Mutating a nanobody against a Bacillales helix-turn-helix domain protein

The target is a helix-turn-helix domain protein from Bacillales: MRVLIKLDKILNERDMSQHELSRLTGIRQPSVNEMCRNQTQRLPLDNLAKICEVLECDISDVLELKRD

The starting binder is a nanobody, numbered sequentially along its chain: QVQLQESGGGLVQAGGSLRLSCAASERISDFYSMGWFRQGPGKEREFAAAINIKYGIIYYADSVKGRFTISRDNDKNTVYLQMNSLKPDDTAVYYCAAKRYPSGYYSKYEEAYDYWGQGTQVTVSS

Folding the sequences together gives this model.
Amino acid sequence: MRVLIKLDKILNERDMSQHELSRLTGIRQPSVNEMCRNQTQRLPLDNLAKICEVLECDISDVLELKRD
Amino acid sequence: QVQLQESGGGLVQAGGSLRLSCAASERISDFYSMGWFRQGPGKEREFAAAINIKYGIIYYADSVKGRFTISRDNDKNTVYLQMNSLKPDDTAVYYCAAKRYPSGYYSKYEEAYDYWGQGTQVTVSS
């Protein structure tokens, strides 16, 4: 099993740039980019909470447990 | 008890403009989001526009983007929908809605909203 980060999908659906999300959440642009590319090794819980608050979504919209 | 009252509806010719108002019984700064939904004849209610009060994020349905503008006046506890270049397809009852707290529901979805106005009729003739 692996965790998929769906942040890029949500941003596309909302017509929101990575830069705008970085500005609204306070998360550094490179970290936002790494999450969108599923290249991040860590996802701090505070960042996850801020993303969900700004994007008006639940953790399950951002993260998906994939069966391999 | 939160009350929302829409006004500004009416009959207008195609190409015309109307401005809808939604007056809240409390400070709109106490809401997380406010929005406008509409229900045309024989149709399901659909999203038109919303404003996330906390973050200042504004959303529009594709069908109204560029023609409608949502705004607010905190001093009057009112959210506005300026509707320009109106088309017959814009004919609907327009509902104001408000959401006090963040939720797992996106502000474009009806399920996100806890409080609803009674609606105001907008009729656009050809």

Every structure and outcome here is a computer prediction, with nothing measured in a lab.

Design 1. Is Tyr55His/Ser107Asn predicted to bind less or more avidly than the starting nanobody, our first reference? The binder's Tyr55 sits in CDR2 and Ser107 in CDR3, and neither has known partners because the reference cannot be placed reliably on the target. Prediction: less avidly. The variant has no dependable placement either. It trades a large aromatic ring for a smaller, more polar one and a hydroxyl for an amide, but no contacts show which change matters.

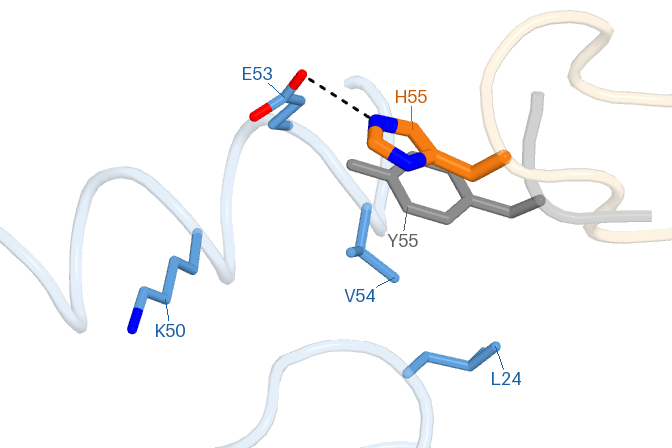
Tyr55His near target Leu24, Lys50, Glu53 and Val54, with the old side chain in gray, the new one in orange and target residues in blue. Here and below, any dashes link polar atoms that lie close in one sampled model; some don't hold up in repeat predictions, and the text doesn't count them.

Design 2. How does Tyr55Arg look for predicted binding? This time the CDR2 tyrosine, with its partners unknown, alone gives way to a long, positively charged side chain. Prediction: poor, as modelled binding deteriorates. The docking remains uncertain, so there is no structural explanation, only a hint that a flexible charge is a poor substitute for this ring.

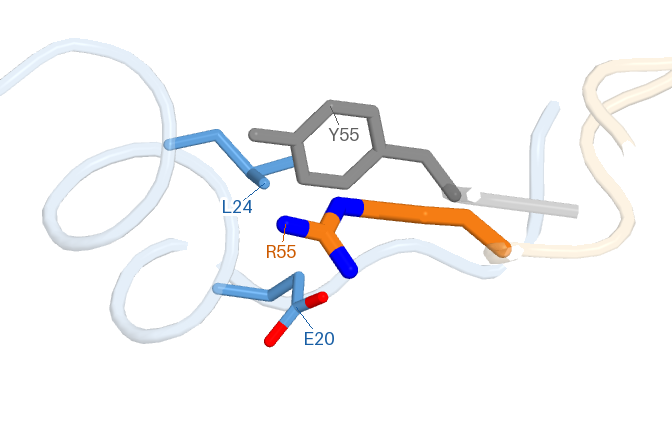
Tyr55Arg with target Glu20 and Leu24, the old binder overlaid on the new placement.

Design 3. Is Lys54Ile/Tyr59Phe a help, a hindrance or neither? Both binder residues lie in CDR2 and have no established contacts. One loses its charge, the other its hydroxyl. Prediction: neither, really. With the nanobody still lacking a convincing position on the target, the tie says little about either side chain. The starting design remains the reference.

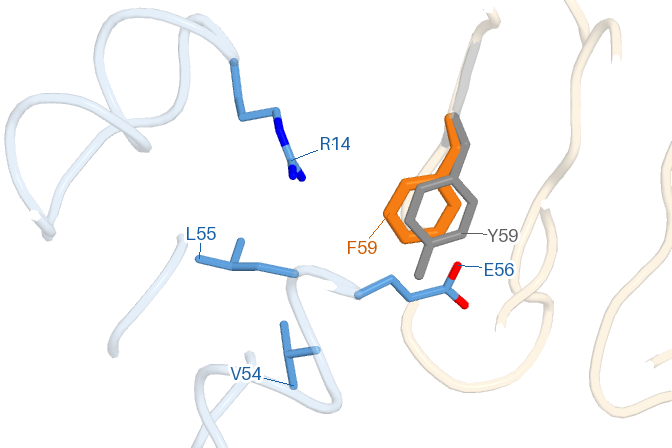
Tyr59Phe with target Arg14, Val54, Leu55 and Glu56, the old binder overlaid on the new placement.

Design 4. Weaker or stronger: the binder with Tyr55Arg/Gly104Pro? The CDR2 arginine returns alongside a proline that restricts the CDR3 backbone, and neither original residue has a known partner. Prediction: weaker. Again no trustworthy complex emerges. Tyr55Arg was unfavorable alone, so the most we can say of the proline is that it does not rescue it.

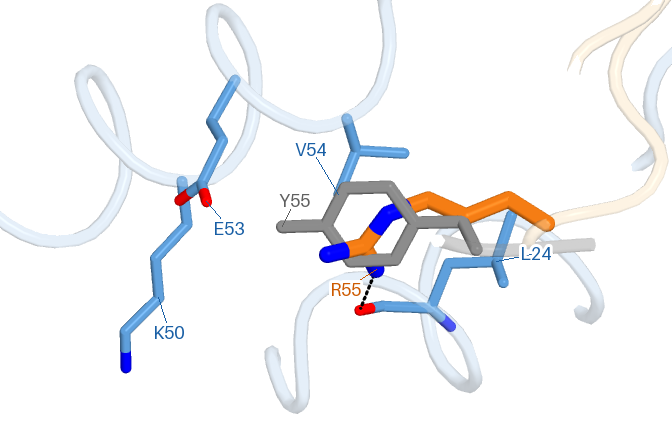
Tyr55Arg near target Leu24, Lys50, Glu53 and Val54.

Design 5. Is Tyr105Leu/Tyr106Trp expected to bind less or more avidly than the reference? These neighboring CDR3 tyrosines, neither with an assigned contact, become a smaller aliphatic residue and a larger aromatic one. Prediction: far more avidly. The nanobody now takes up a defined position. Its Trp106 lies against the target's helical Arg14 and loop residue Glu56, and makes a backbone-to-backbone hydrogen bond with Glu56, which the binder's Leu105 only grazes. A broad indole suits the long side chains of arginine and glutamate and may anchor CDR3, although the two mutations are not tested apart. This design becomes the reference.

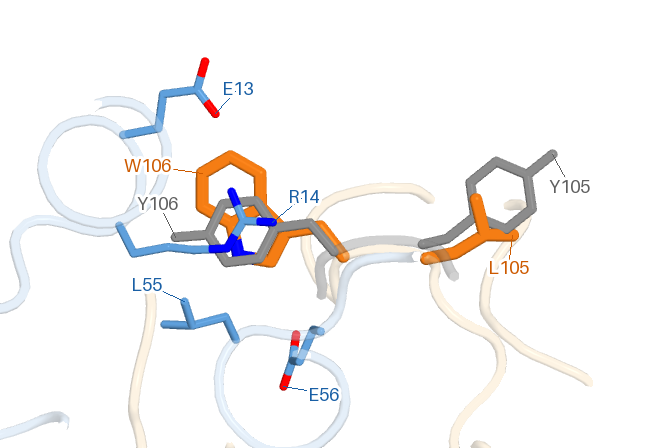
Tyr105Leu and Tyr106Trp with target Glu13, Arg14, Leu55 and Glu56.

Design 6. How does Tyr59Leu/Leu105Lys look for modelled binding? In the reference, the binder's Tyr59 rests on target Arg14, and its Leu105 brushes target Glu56. Prediction: poor, with weaker binding expected. Leu59 touches both Arg14 and Glu56, while Lys105 finds no lasting partner despite the acidic residues nearby. The nanobody also moves. Its Trp106 gains contacts with target Cys57 and Asp58, but its Tyr32 loses target Glu53 and Glu56, and its Ile57 leaves target Leu24. That trade may be the cost, though it cannot be pinned on either mutation.

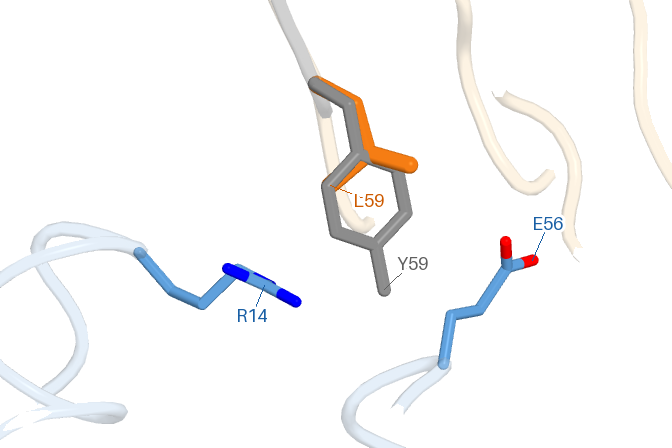
Tyr59Leu with target Arg14 and Glu56, the old binder overlaid on the new placement.

Design 7. What is the verdict on Tyr59Asp: help, hindrance or neither? It puts a negative charge in place of the CDR2 ring that lies on target Arg14. Prediction: a hindrance. Asp59 makes no consistent contact with the target, let alone a salt bridge to the arginine. The binder's Lys99 does pair with target Glu56, but Trp106 stops packing on that residue. Aspartate is probably too short to replace the surface a ring offers.

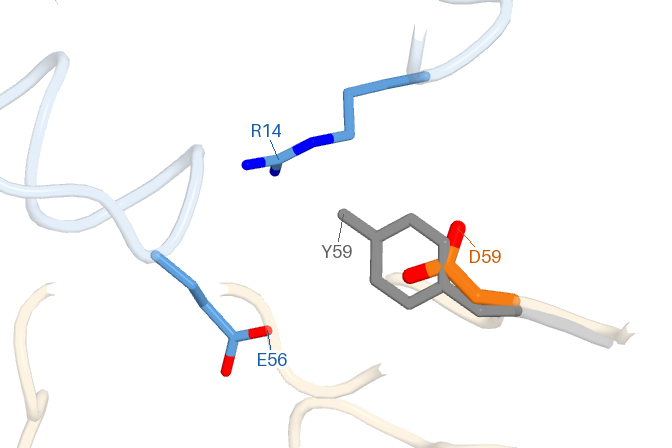
Tyr59Asp with target Arg14 and Glu56.

Design 8. Weaker or stronger with Tyr32Asn/Gly104Lys? The binder's Tyr32, in CDR1, hydrogen-bonds to the backbone of target Glu53 and leans on Glu56. Its Gly104 lightly touches target Glu56, Cys57, Asp58 and Asp61. Prediction: neither. Lys104 lies along Cys57 and Asp58 and forms a salt bridge with the latter, while Asn32 hardly reaches Glu56. Elsewhere in the binder, Lys99 pairs with Glu56 and Pro102 meets Glu53, but Asn52 loses its hydrogen bond to Glu56. Gains and losses plausibly cancel, and design 5 stays the reference.

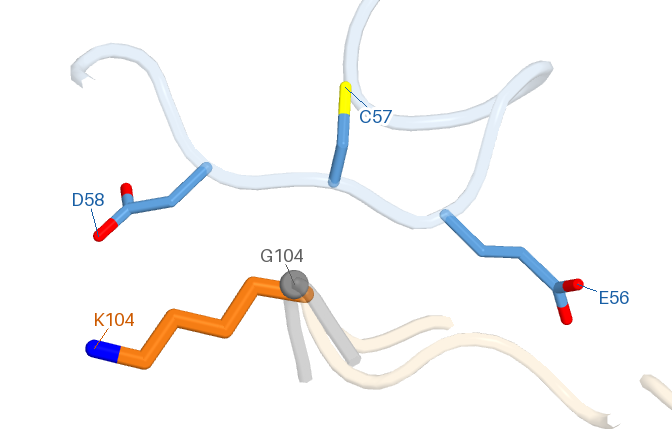
Gly104Lys with target Glu56, Cys57 and Asp58.

Design 9. Is Asn52His/Lys54Asn predicted to bind less or more avidly? In CDR2, Asn52 hydrogen-bonds to target Glu56, and Lys54 forms a salt bridge with the target's helical Glu53. Prediction: far less avidly. The model can no longer dock the nanobody with confidence. Histidine is bulkier than asparagine, and asparagine lacks lysine's reach and charge, so the pair probably disrupts the hold on these glutamates. Either change could be mainly responsible.

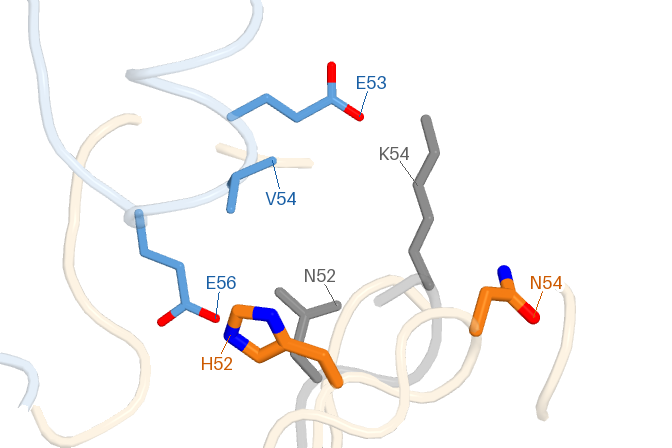
Asn52His and Lys54Asn with target Glu53, Val54 and Glu56, the variant overlaid on the reference's placement.

Design 10. How does Tyr59Met look for predicted binding? The binder's ring on target Arg14 becomes a flexible hydrophobic chain. Prediction: poor, as computed binding declines. Met59 settles on target Glu56 instead, and the nanobody shifts much as in design 6. Its Asn52 now packs against Glu56 and its Trp106 reaches target Cys57 and Asp58, while its Tyr32 lets go of Glu53 and Glu56 and its Ile57 loses Leu24. Since leucine, aspartate and methionine all appear in designs predicted to be weaker, a flat ring at position 59 seems to help seat the binder.

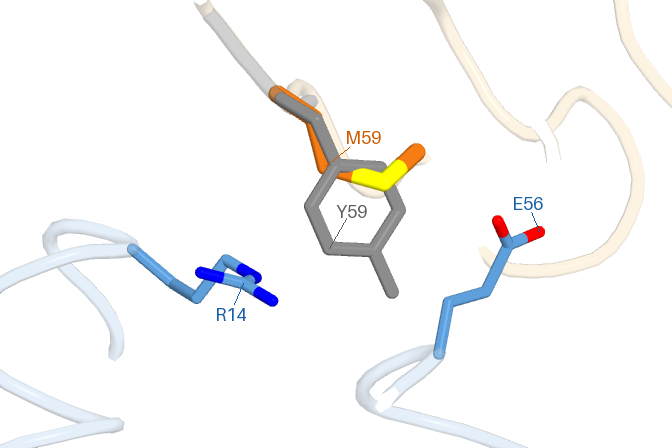
Tyr59Met with target Arg14 and Glu56, the old binder overlaid on the new placement.

Design 11. Help, hindrance or neither: Tyr32Phe/Ile53Leu? The binder's Tyr32 hydrogen-bonds to the backbone of target Glu53 and packs against Glu56, whereas its Ile53, in CDR2, has no regular contact with the target. Prediction: a help. Phe32 gives up the hydrogen bond but lies against both glutamates. The binder's Ser33 gains a hydrogen bond to Glu56, and its Pro102 now rests on Glu53. Dropping the hydroxyl may let the ring fit more snugly. Leu53 still makes no steady contact, though it could contribute by shaping CDR2. Both mutations enter the new reference.

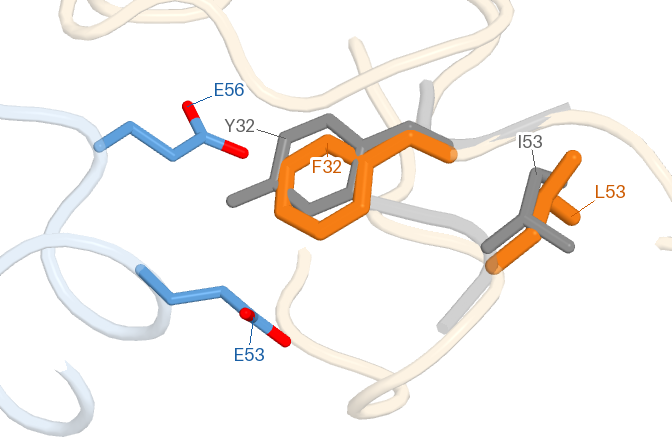
Tyr32Phe and Ile53Leu with target Glu53 and Glu56.

Design 12. Weaker or stronger with Ile57Phe/Leu105Gln? The binder's Ile57, in CDR2, sits on a hydrophobic patch formed by target Met16, in a loop, and the helical Leu24 and Val54. Its Leu105 only skims target Glu56. Prediction: much weaker. Phe57 keeps just Met16, Gln105 remains at the fringe of Glu56, and the binder's Ser33 loses its bond to that glutamate. The phenyl ring may be too large for the patch, though the glutamine could share the blame.

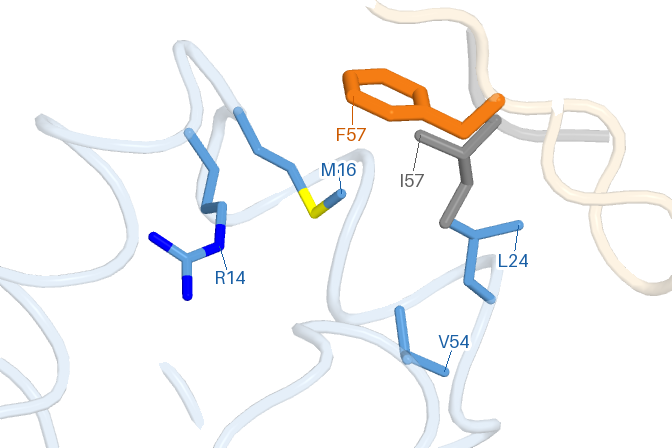
Ile57Phe with target Arg14, Met16, Leu24 and Val54.

Design 13. Is Phe32Arg/Ile57Leu expected to bind less or more avidly? The binder's Phe32 covers target Glu53 and Glu56, and its Ile57 touches target Met16, Leu24 and Val54. Prediction: less avidly. Arg32 packs on Glu53 and forms a salt bridge with it but leaves Glu56, and Leu57 keeps Met16 and Leu24 without Val54. The binder's Lys99 pairs with Glu56, while its Asn52 and Pro102 lose their links to Glu56 and Glu53, respectively. The added charge pairs apparently fail to offset the disturbed fit, but the two mutations cannot be judged separately.

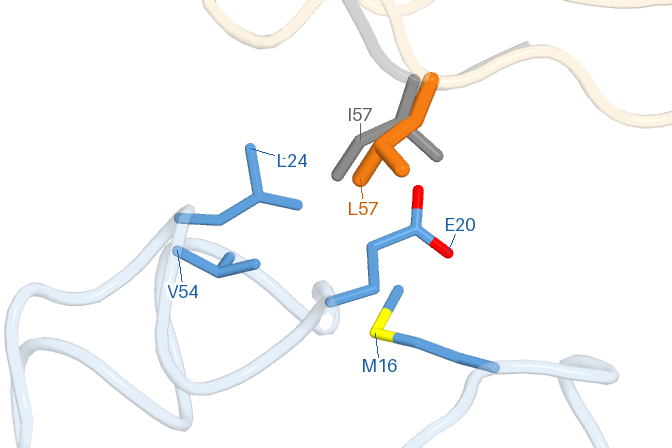
Ile57Leu with target Met16, Glu20, Leu24 and Val54.

Design 14. How does Tyr55Ser look for modelled binding? In the reference, this CDR2 tyrosine hydrogen-bonds to target Glu53 and lies against both Glu53 and Val54. Prediction: very poor, with expected binding sharply reduced. The complex loses its defined arrangement. Serine keeps a hydroxyl but lacks the ring that provides packing and carries that group out to the glutamate. The earlier setbacks with histidine and arginine fit the idea that this position needs both features.

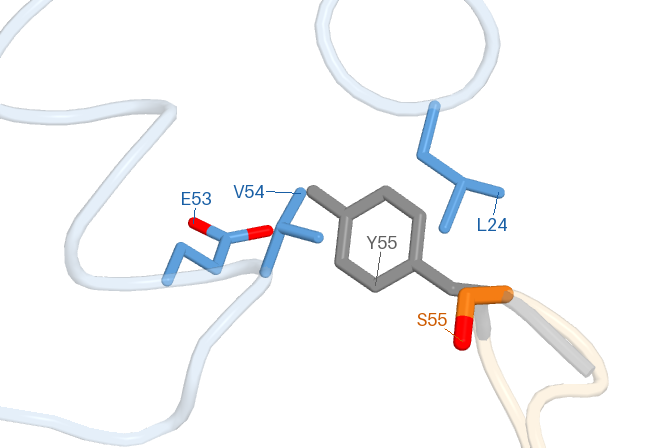
Tyr55Ser with target Leu24, Glu53 and Val54, the variant overlaid on the reference's placement.

Design 15. What is the verdict on Phe32Tyr/Ser107Tyr? The binder's Phe32 rests on target Glu53 and Glu56, and its Ser107 hydrogen-bonds to Glu56 through both backbone and side chain. Prediction: a major hindrance. No reliable docking survives. Tyr32 was compatible with a defined complex in design 5, so suspicion falls on Tyr107, whose bulk may crowd Glu56. That remains an inference, since the mutations come together.

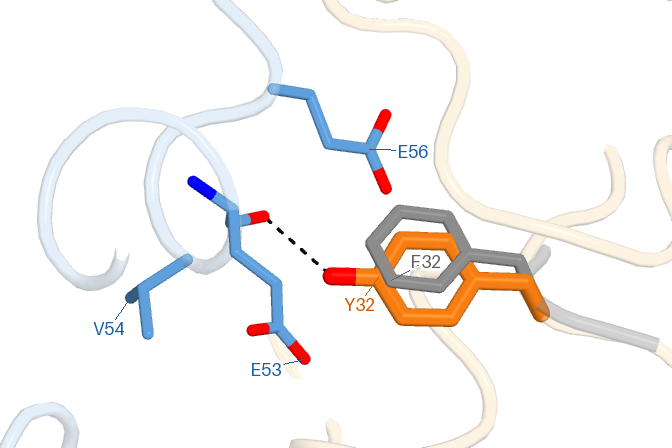
Phe32Tyr with target Glu53, Val54 and Glu56.

Design 16. Weaker or stronger: the binder with Ile57Pro? The CDR2 isoleucine on target Met16, Leu24 and Val54 becomes a compact ring that constrains the backbone. Prediction: stronger. Pro57 holds Met16 and Leu24 but not Val54, and the binder's Ser33 loses its hydrogen bond to target Glu56, so the contacts do not explain the gain. Proline may steady CDR2 in a suitable shape. The result also suggests that losing Val54 is not in itself what hurt designs 12 and 13. This becomes the reference.

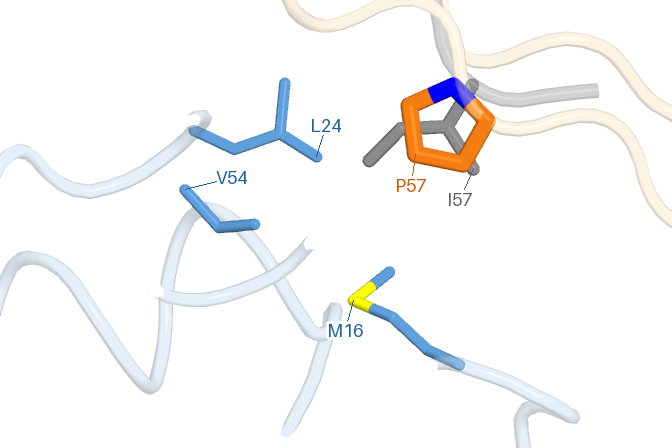
Ile57Pro with target Met16, Leu24 and Val54.

Design 16 is the best overall, carrying Tyr32Phe/Ile53Leu/Ile57Pro/Tyr105Leu/Tyr106Trp. It is predicted to bind far better than the start, with moderate confidence in its modelled interface. Its sequence is: QVQLQESGGGLVQAGGSLRLSCAASERISDFFSMGWFRQGPGKEREFAAAINLKYGPIYYADSVKGRFTISRDNDKNTVYLQMNSLKPDDTAVYYCAAKRYPSGLWSKYEEAYDYWGQGTQVTVSS

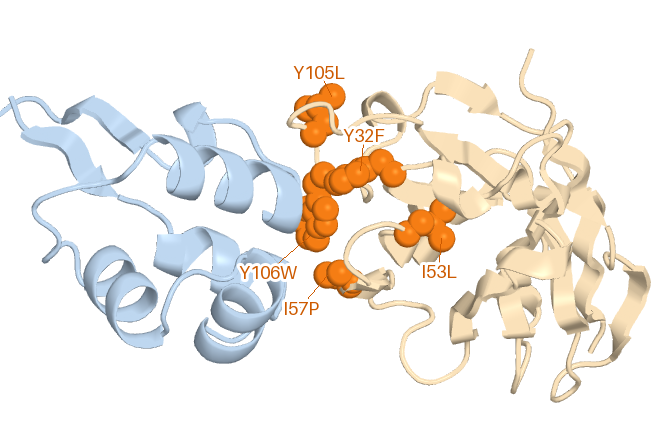
The whole final complex, with the target in pale blue, the binder in pale orange and side chains that differ from the start as orange spheres.

So what does this target want? The predictions favor a binder that surrounds the target's Glu53 and Glu56 with aromatic rings and well-placed polar groups. At Glu53, the binder's Lys54 supplies a positive charge, Tyr55 supplies a hydroxyl and a ring that also covers target Val54, and Pro102 adds packing. At Glu56, the small Asn52 and Ser107 provide hydrogen bonds, and Phe32 spans both glutamates. The binder's Trp106 and Gly104 make backbone hydrogen bonds to the target loop at Glu56 and Asp58, respectively.

Beside this acidic core, the predictions favor aromatic faces on target Arg14, from the binder's Tyr59 and Trp106, and a compact nonpolar residue at binder position 57, with proline the best of those tried, on target Met16 and Leu24. They argue against replacing Tyr55 or removing the ring at position 59. Less directly, since these changes came in pairs, they discourage extra bulk at binder positions 52, 57 and 107 and giving up Lys54. Nor do they reward charge for its own sake: the designs that gain salt bridges to this acidic surface also lose other contacts, and none is predicted to bind better than its reference.